Side chain swaps in a nanobody against a putative pre-16S rRNA nuclease

The target was a putative pre-16S rRNA nuclease from Alphaproteobacteria, possibly one domain of it.

Target sequence: MRQTLSPGDRVIGIDFGDRKIGLAISDGLRTVASPIETLVRGKRFADDVPRLREVFAERDVKAIVLGWPLQMDGTPGPRCQATIAFARNLRTLAGIDLPTLLWDERLTSSMVEKFLIGEMDMTRGKRRKIVDQMAAVVILQSALDAL

Starting nanobody, numbered sequentially along the chain: QVQLQESGGGLVQAGGSLTLSCAVSGLTFSLYEMGWFRQAPGKEREFVAAINSSGGSTYYTDSVKGRFTISRDNAKNTVFLQMNSLKPEDTAVYYCAASRFTIANYKQFDLVVDYWGQGTQVTVSS

Predicted complex (target, then binder):
Amino acid sequence: MRQTLSPGDRVIGIDFGDRKIGLAISDGLRTVASPIETLVRGKRFADDVPRLREVFAERDVKAIVLGWPLQMDGTPGPRCQATIAFARNLRTLAGIDLPTLLWDERLTSSMVEKFLIGEMDMTRGKRRKIVDQMAAVVILQSALDAL
Amino acid sequence: QVQLQESGGGLVQAGGSLTLSCAVSGLTFSLYEMGWFRQAPGKEREFVAAINSSGGSTYYTDSVKGRFTISRDNAKNTVFLQMNSLKPEDTAVYYCAASRFTIANYKQFDLVVDYWGQGTQVTVSS
Repeated sequence: MRQTLSPGDRVIGIDFGDRKIGLAISDGLRTVASPIETLVRGKRFADDVPRLREVFAERDVKAIVLGWPLQMDGTPGPRCQATIAFARNLRTLAGIDLPTLLWDERLTSSMVEKFLIGEMDMTRGKRRKIVDQMAAVVILQSALDAL
Repeated sequence: QVQLQESGGGLVQAGGSLTLSCAVSGLTFSLYEMGWFRQAPGKEREFVAAINSSGGSTYYTDSVKGRFTISRDNAKNTVFLQMNSLKPEDTAVYYCAASRFTIANYKQFDLVVDYWGQGTQVTVSS
């Protein structure tokens, strides 16, 4: 992945969920991740294609970091299968055929929640909403820091 | 129609060497990560080696490090496994695998394989 990117190329991070798709974007230096939006899924993948194409086209994206939702014991489950199906649909149904890195997200939500409790003193309901919104950013940022 | 065709398997004495090849057609080879897996009788298929799409990074299971070398020739749509210092424990059916995804933990590479070869038998005699 890293060997195919030029200076200025940007990366999208994706948190694929049952009802929502979280989207984050890197800067051109690929050092900082920031949020784009959380897309509410339609009934079928085809319902989401127009908005997904817009998001990718508006930002000249060259690669994807996609959350890999292992169970806490490290085993794959139905969410990993759904994640692979989503990634294949991006290529085959949305025409978004980009290098895709699968990134382990097991500690992402826990790390963000600990931060919000300890650093920001937020209520439980507000923490849940922010954790959901930040998941894609944390996934992408973790990958950028390690690459 | 995607095809992964392994060749180069056979019978070899312990300490010997063997080169496996996998010819790939029906896909854009330079976009795929390639790997080798093996399955001994009565055992689960296990990861052996992987190589990224450019050939710049390689990964090996511990039991083959220093003995096996994975390589690829993108002009010929072929991936290779050079197996040196072969042991009876290396006896297995060897499978070529192709994936459009990069996964950080290659122990899970089987989960993201898009296409599998039919396998070639390697038998290492004592």

All structures and effects on binding were computed, not measured.

The first step swapped A to P at position 104, in the nanobody's CDR3 loop, and the variant was predicted to bind more strongly than the starting design. Alanine had only grazed the target's L102, while proline rested against its L101 and W103. The ring probably covered more of this hydrophobic strand and may also have stiffened the loop. This variant became the current lead.

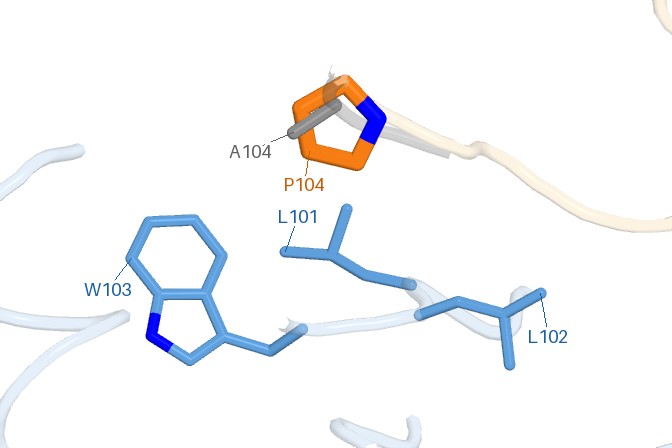
A to P at 104 near the target's L101, L102 and W103, with the old side chain gray, the new one orange and target residues blue. Dashes in these pictures mark polar contacts in a single prediction; the discussion ignores those that don't recur across predictions.

Swapping I to L at position 103, also in CDR3, was predicted to make a poorer binder than the current lead. Both side chains lay against the target's W68 and L102, but the nanobody's P104 lost touch with the target's L101. Moving the branch point may have nudged that neighbor. Isoleucine stayed.

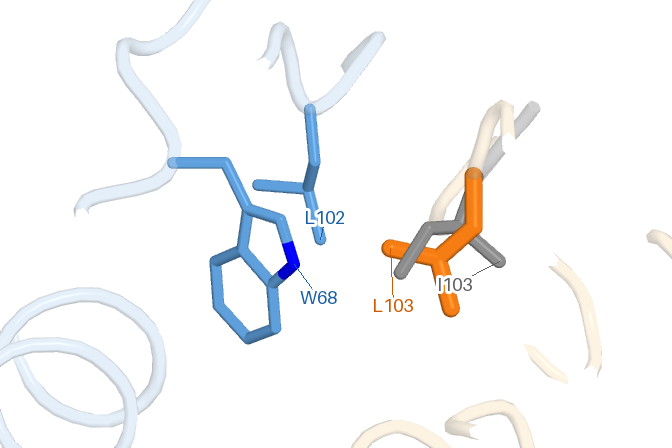
I to L at 103, with the target's W68 and L102.

With R to G at position 100 in CDR3, the modelled hold on the target was about unchanged. Arginine had formed a salt bridge with the target's D97 but sat against its like-charged R91. Glycine gave up both and made a backbone hydrogen bond with the target's T100, while the nanobody's P104 and Q108 shifted partners. Gains and losses may have cancelled, and the current lead stood.

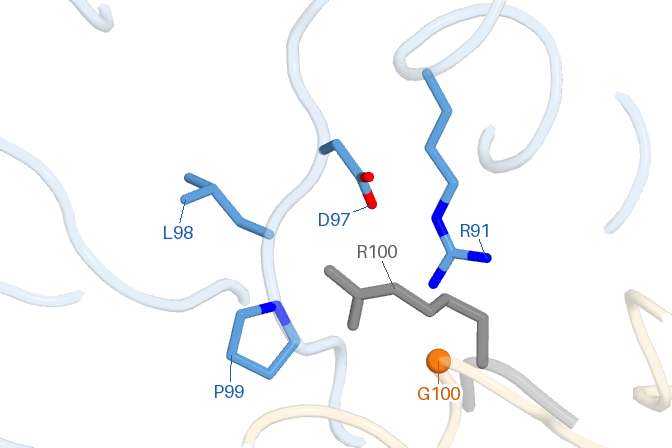
R to G at 100, with the target's R91, D97, L98 and P99.

The next step combined L to R at position 31, Q to H at 108 and V to I at 113, for a predicted gain in binding. In CDR1, R31 formed a salt bridge with the target's D97, where leucine had had no steady partner. In CDR3, H108 kept glutamine's hydrogen bond to the target's G74 backbone and traded another, to W68, for packing against P76. Position 113 kept its backbone bond to the target's R88. Elsewhere, the nanobody's N52 and R100 gained hydrogen bonds to the target's Q3 and D97 backbone, respectively. No swap could be credited alone, and all three entered the current lead.

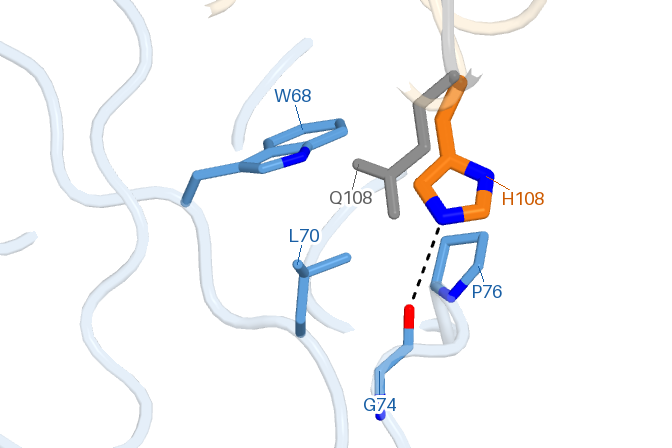
Q to H at 108, with the target's W68, L70, G74 and P76.

A variant with P to H at position 104, L to Y at 111 and D to N at 114, all in CDR3, was predicted to bind far more weakly than the current lead. It could not be placed reliably, so its contacts were unknown. It had given up the proline, a leucine against the target's P76, and the negative charge that paired with the target's R88 and R91. Any of these could have mattered, and none of the swaps was kept.

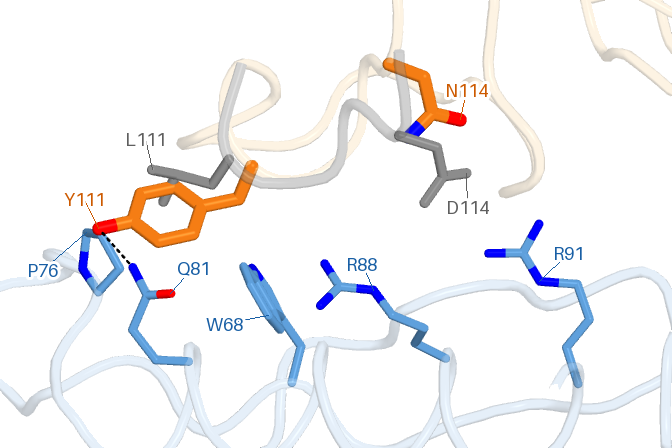
L to Y at 111 and D to N at 114, with the target's W68, P76, Q81, R88 and R91.

Swapping K to S at position 107 in CDR3 left a far poorer predicted binder. Neither side chain touched the target consistently, yet the nanobody's N52 and S54, in CDR2, lost hydrogen bonds to the target's Q3. The contacts did not explain how so large an effect arose, and the current lead was unchanged.

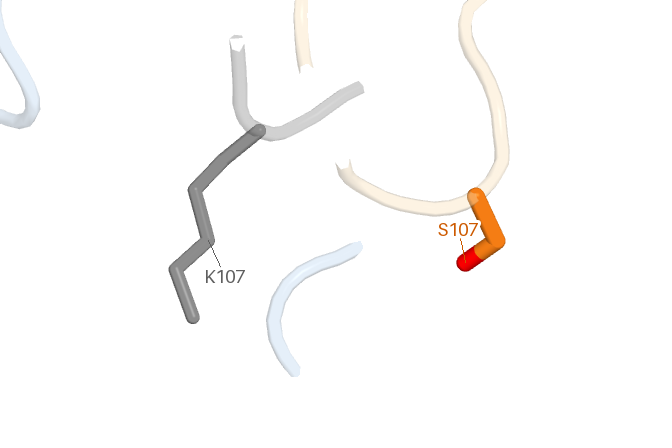
K to S at 107, with the old binder laid onto the new pose and no target residue close enough to draw.

With F to I at position 101, K to S at 107 and F to W at 109, all in CDR3, the modelled hold tightened. Phenylalanine 101 had touched the target's I84, A87, R88, T100 and L102, while isoleucine reached only L102. Positions 107 and 109 had no steady partners before or after. The nanobody's V112 lost the target's W68 and L102, but its R100 settled against the target's D97 and P99 and bonded backbone to backbone with T100. Perhaps the smaller residue at 101 let the loop reseat, though that was not isolated. All three swaps joined the current lead, including the serine that had fared so badly alone.

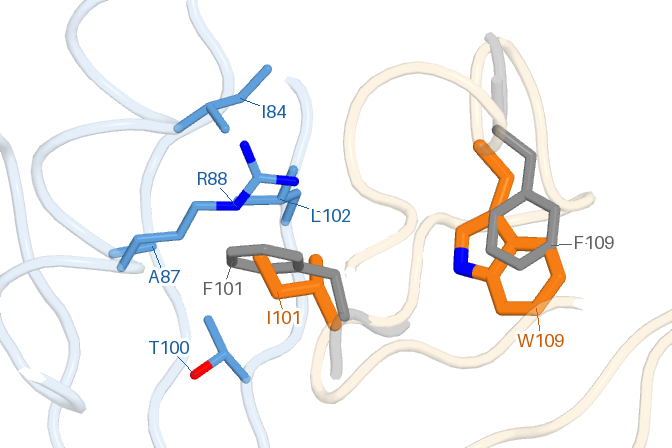
F to I at 101 and F to W at 109, with the target's I84, A87, R88, T100 and L102.

Three CDR3 swaps, T to I at position 102, I to V at 113 and D to P at 114, brought a large predicted loss in binding. No trustworthy pose emerged. The nanobody's T102 had paired through its backbone with the target's T100 and L102, like an extra strand, and I113 had bonded through its own to R88. Proline at 114 removed the charge facing the target's R88 and R91 and may have bent the loop. The trio was dropped.

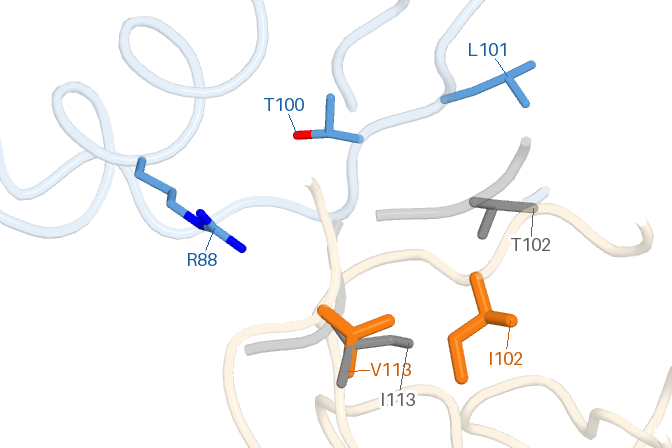
T to I at 102 and I to V at 113, laid onto the earlier design's pose, with the target's R88, T100 and L101.

The variant with R to S at position 31, N to L at 52 and I to L at 113 was predicted to bind less strongly than the current lead. The backbone bond from 113 to the target's R88 survived, but the salt bridge from 31 to D97 and the hydrogen bond from 52 to Q3 vanished. Those polar losses were a plausible cause, and the swaps were discarded.

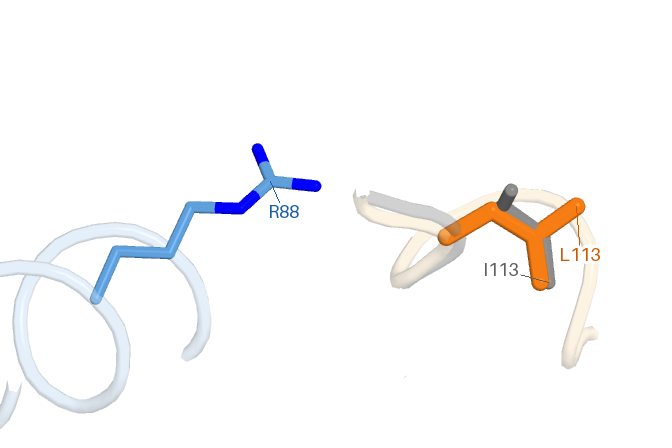
I to L at 113, with the target's R88.

Together, R to L at position 31, I to T at 103 and H to N at 108 gave a poorer predicted binder. The salt bridge to the target's D97 went, the smaller threonine lost W68 and only brushed L102, and asparagine kept P76 but not the bond to G74. The nanobody's P104 also slid from the target's L101 and W103 to L102. The blame could not be divided, and the current lead remained.

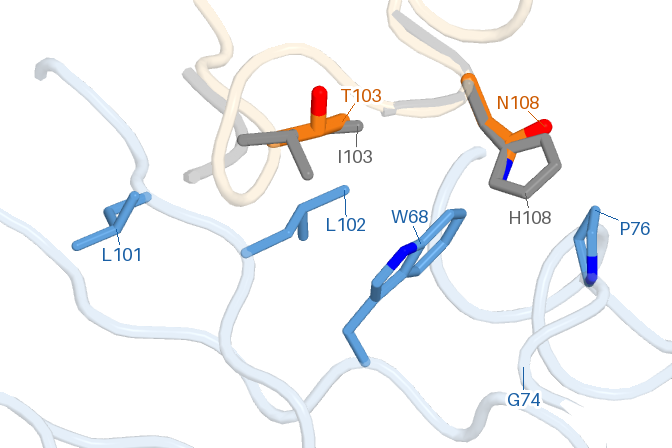
H to N at 108 and I to T at 103, with the target's W68, G74, P76, L101 and L102.

With N to S at position 52, I to E at 103 and H to L at 108, the modelled hold loosened. Serine did not keep the bond to the target's Q3, and leucine touched P76 but had no polar group for G74. Glutamate lost the target's W68 and put a charge against L102, probably a poor match for a greasy surface. None was carried forward.

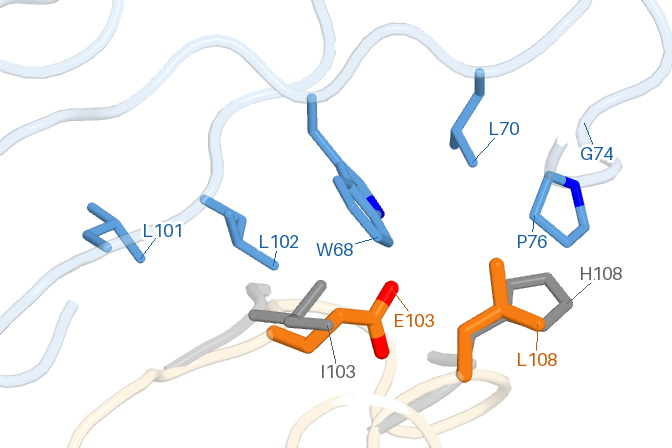
H to L at 108 and I to E at 103, with the target's W68, L70, G74, P76, L101 and L102.

Swapping R to Y at position 100 meant a predicted loss in binding. Arginine had stretched along the target's R91 and D97 to P99, bonding with D97 and T100. Tyrosine turned toward the helix, bonding to the backbone of the target's A87 and R88 and lying against A87, R91 and T100. Since glycine had been tolerated in an earlier lead, the ring's bulk may have mattered as much as the lost charge. Arginine stayed.

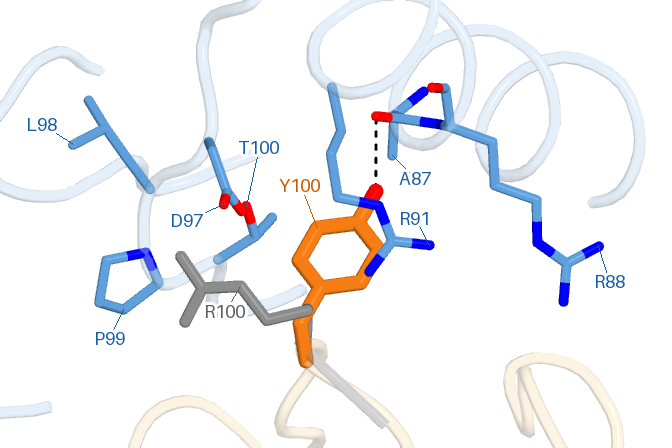
R to Y at 100, with the target's A87, R88, R91, D97, L98, P99 and T100.

The variant with L to D at position 111 was predicted to bind more weakly than the current lead. Leucine had sat against the target's P76, whereas aspartate only skimmed P76, I84 and R88. It apparently gave up hydrophobic packing without earning a salt bridge, so leucine was retained.

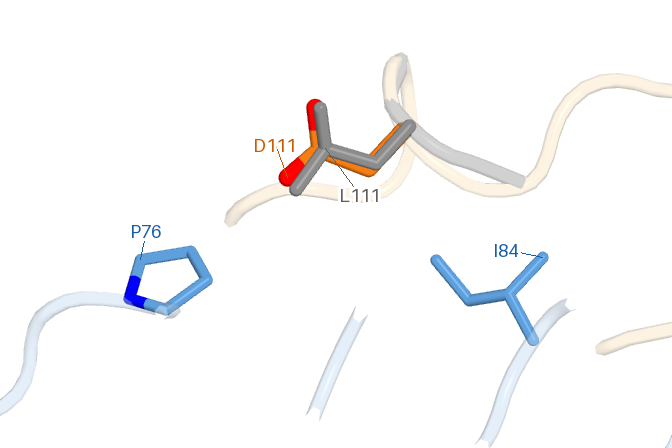
L to D at 111, with the target's P76 and I84.

Combining I to T at position 101, T to V at 102 and V to K at 112, all in CDR3, left a far poorer predicted binder. Its pose was too uncertain to read. Polar side chains had replaced hydrophobic ones facing the target's L102 and I84, the strand-pairing threonine was gone, and the lysine may have been repelled by the target's R88. The current lead stood.

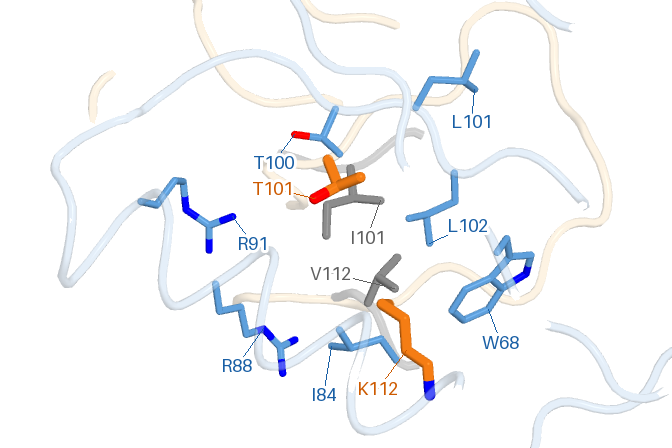
V to K at 112 and I to T at 101, laid onto the earlier design's pose, with the target's W68, I84, R88, R91, T100, L101 and L102.

With R to L at position 31, S to M at 53 and I to M at 101, the modelled hold was about the same. The salt bridge from 31 to the target's D97 disappeared. However, M53 in CDR2 lay against the target's T4 and P99, where serine had only grazed T4. M101 added the target's A87 and T100 to L102, and the nanobody's V112 regained L102. The extra packing may have offset the lost charge pair, but the current lead was not replaced.

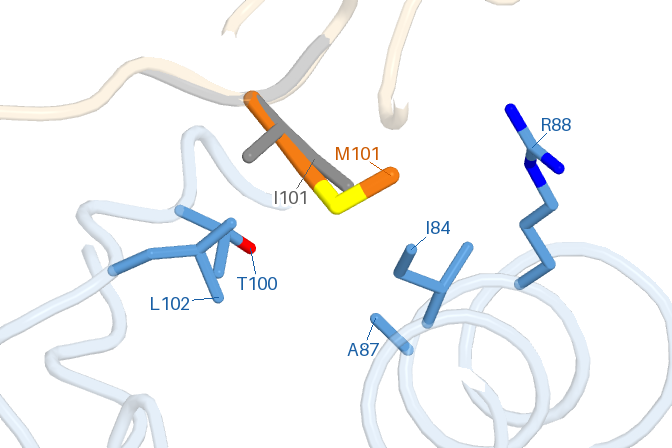
I to M at 101, with the target's I84, A87, R88, T100 and L102.

The best design overall came from the seventh step and was predicted to bind far better than the start. It carried the new residues R31, I101, P104, S107, H108, W109 and I113.

Its sequence: QVQLQESGGGLVQAGGSLTLSCAVSGLTFSRYEMGWFRQAPGKEREFVAAINSSGGSTYYTDSVKGRFTISRDNAKNTVFLQMNSLKPEDTAVYYCAASRITIPNYSHWDLVIDYWGQGTQVTVSS

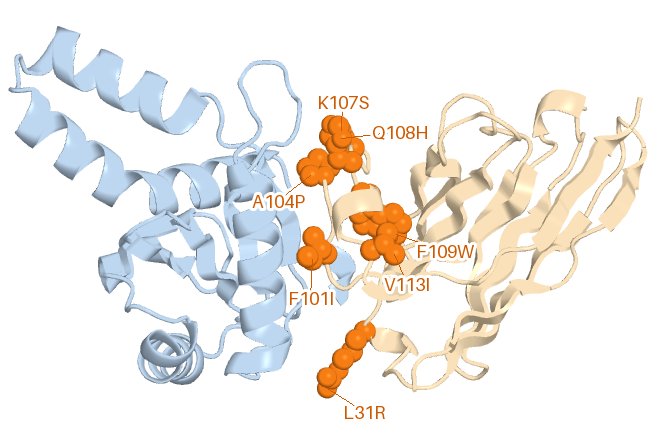
The whole final complex, with the target pale blue, the nanobody pale orange and side chains that differ from the start as orange spheres.

The predictions favored a CDR3 that paired its backbone, at positions 100 and 102, with the target's strand from T100 to L102, and lined it with hydrophobic side chains. That meant isoleucine at 101 and 103 for the target's L102 and W68, proline at 104 for L101 and W103, leucine at 111 for P76, and valine at 112 for I84. Only the choices at 103, 104 and 111 were tested singly.

Around this core, the favored design offered arginines at 31 and 100 to the target's D97, aspartate at 114 to R88 and R91, asparagine at 52 to Q3, and histidine at 108 to the G74 backbone. Each arginine could be lost without a predicted cost in one setting.

The predictions argued against charged or small polar residues in the hydrophobic core, leucine at 103 and tyrosine at 100. Every variant that altered the nanobody's T102 or D114 lost its reliable pose, though always alongside other swaps. And as position 107 showed, even a residue with no steady contact could not be assumed safe to change.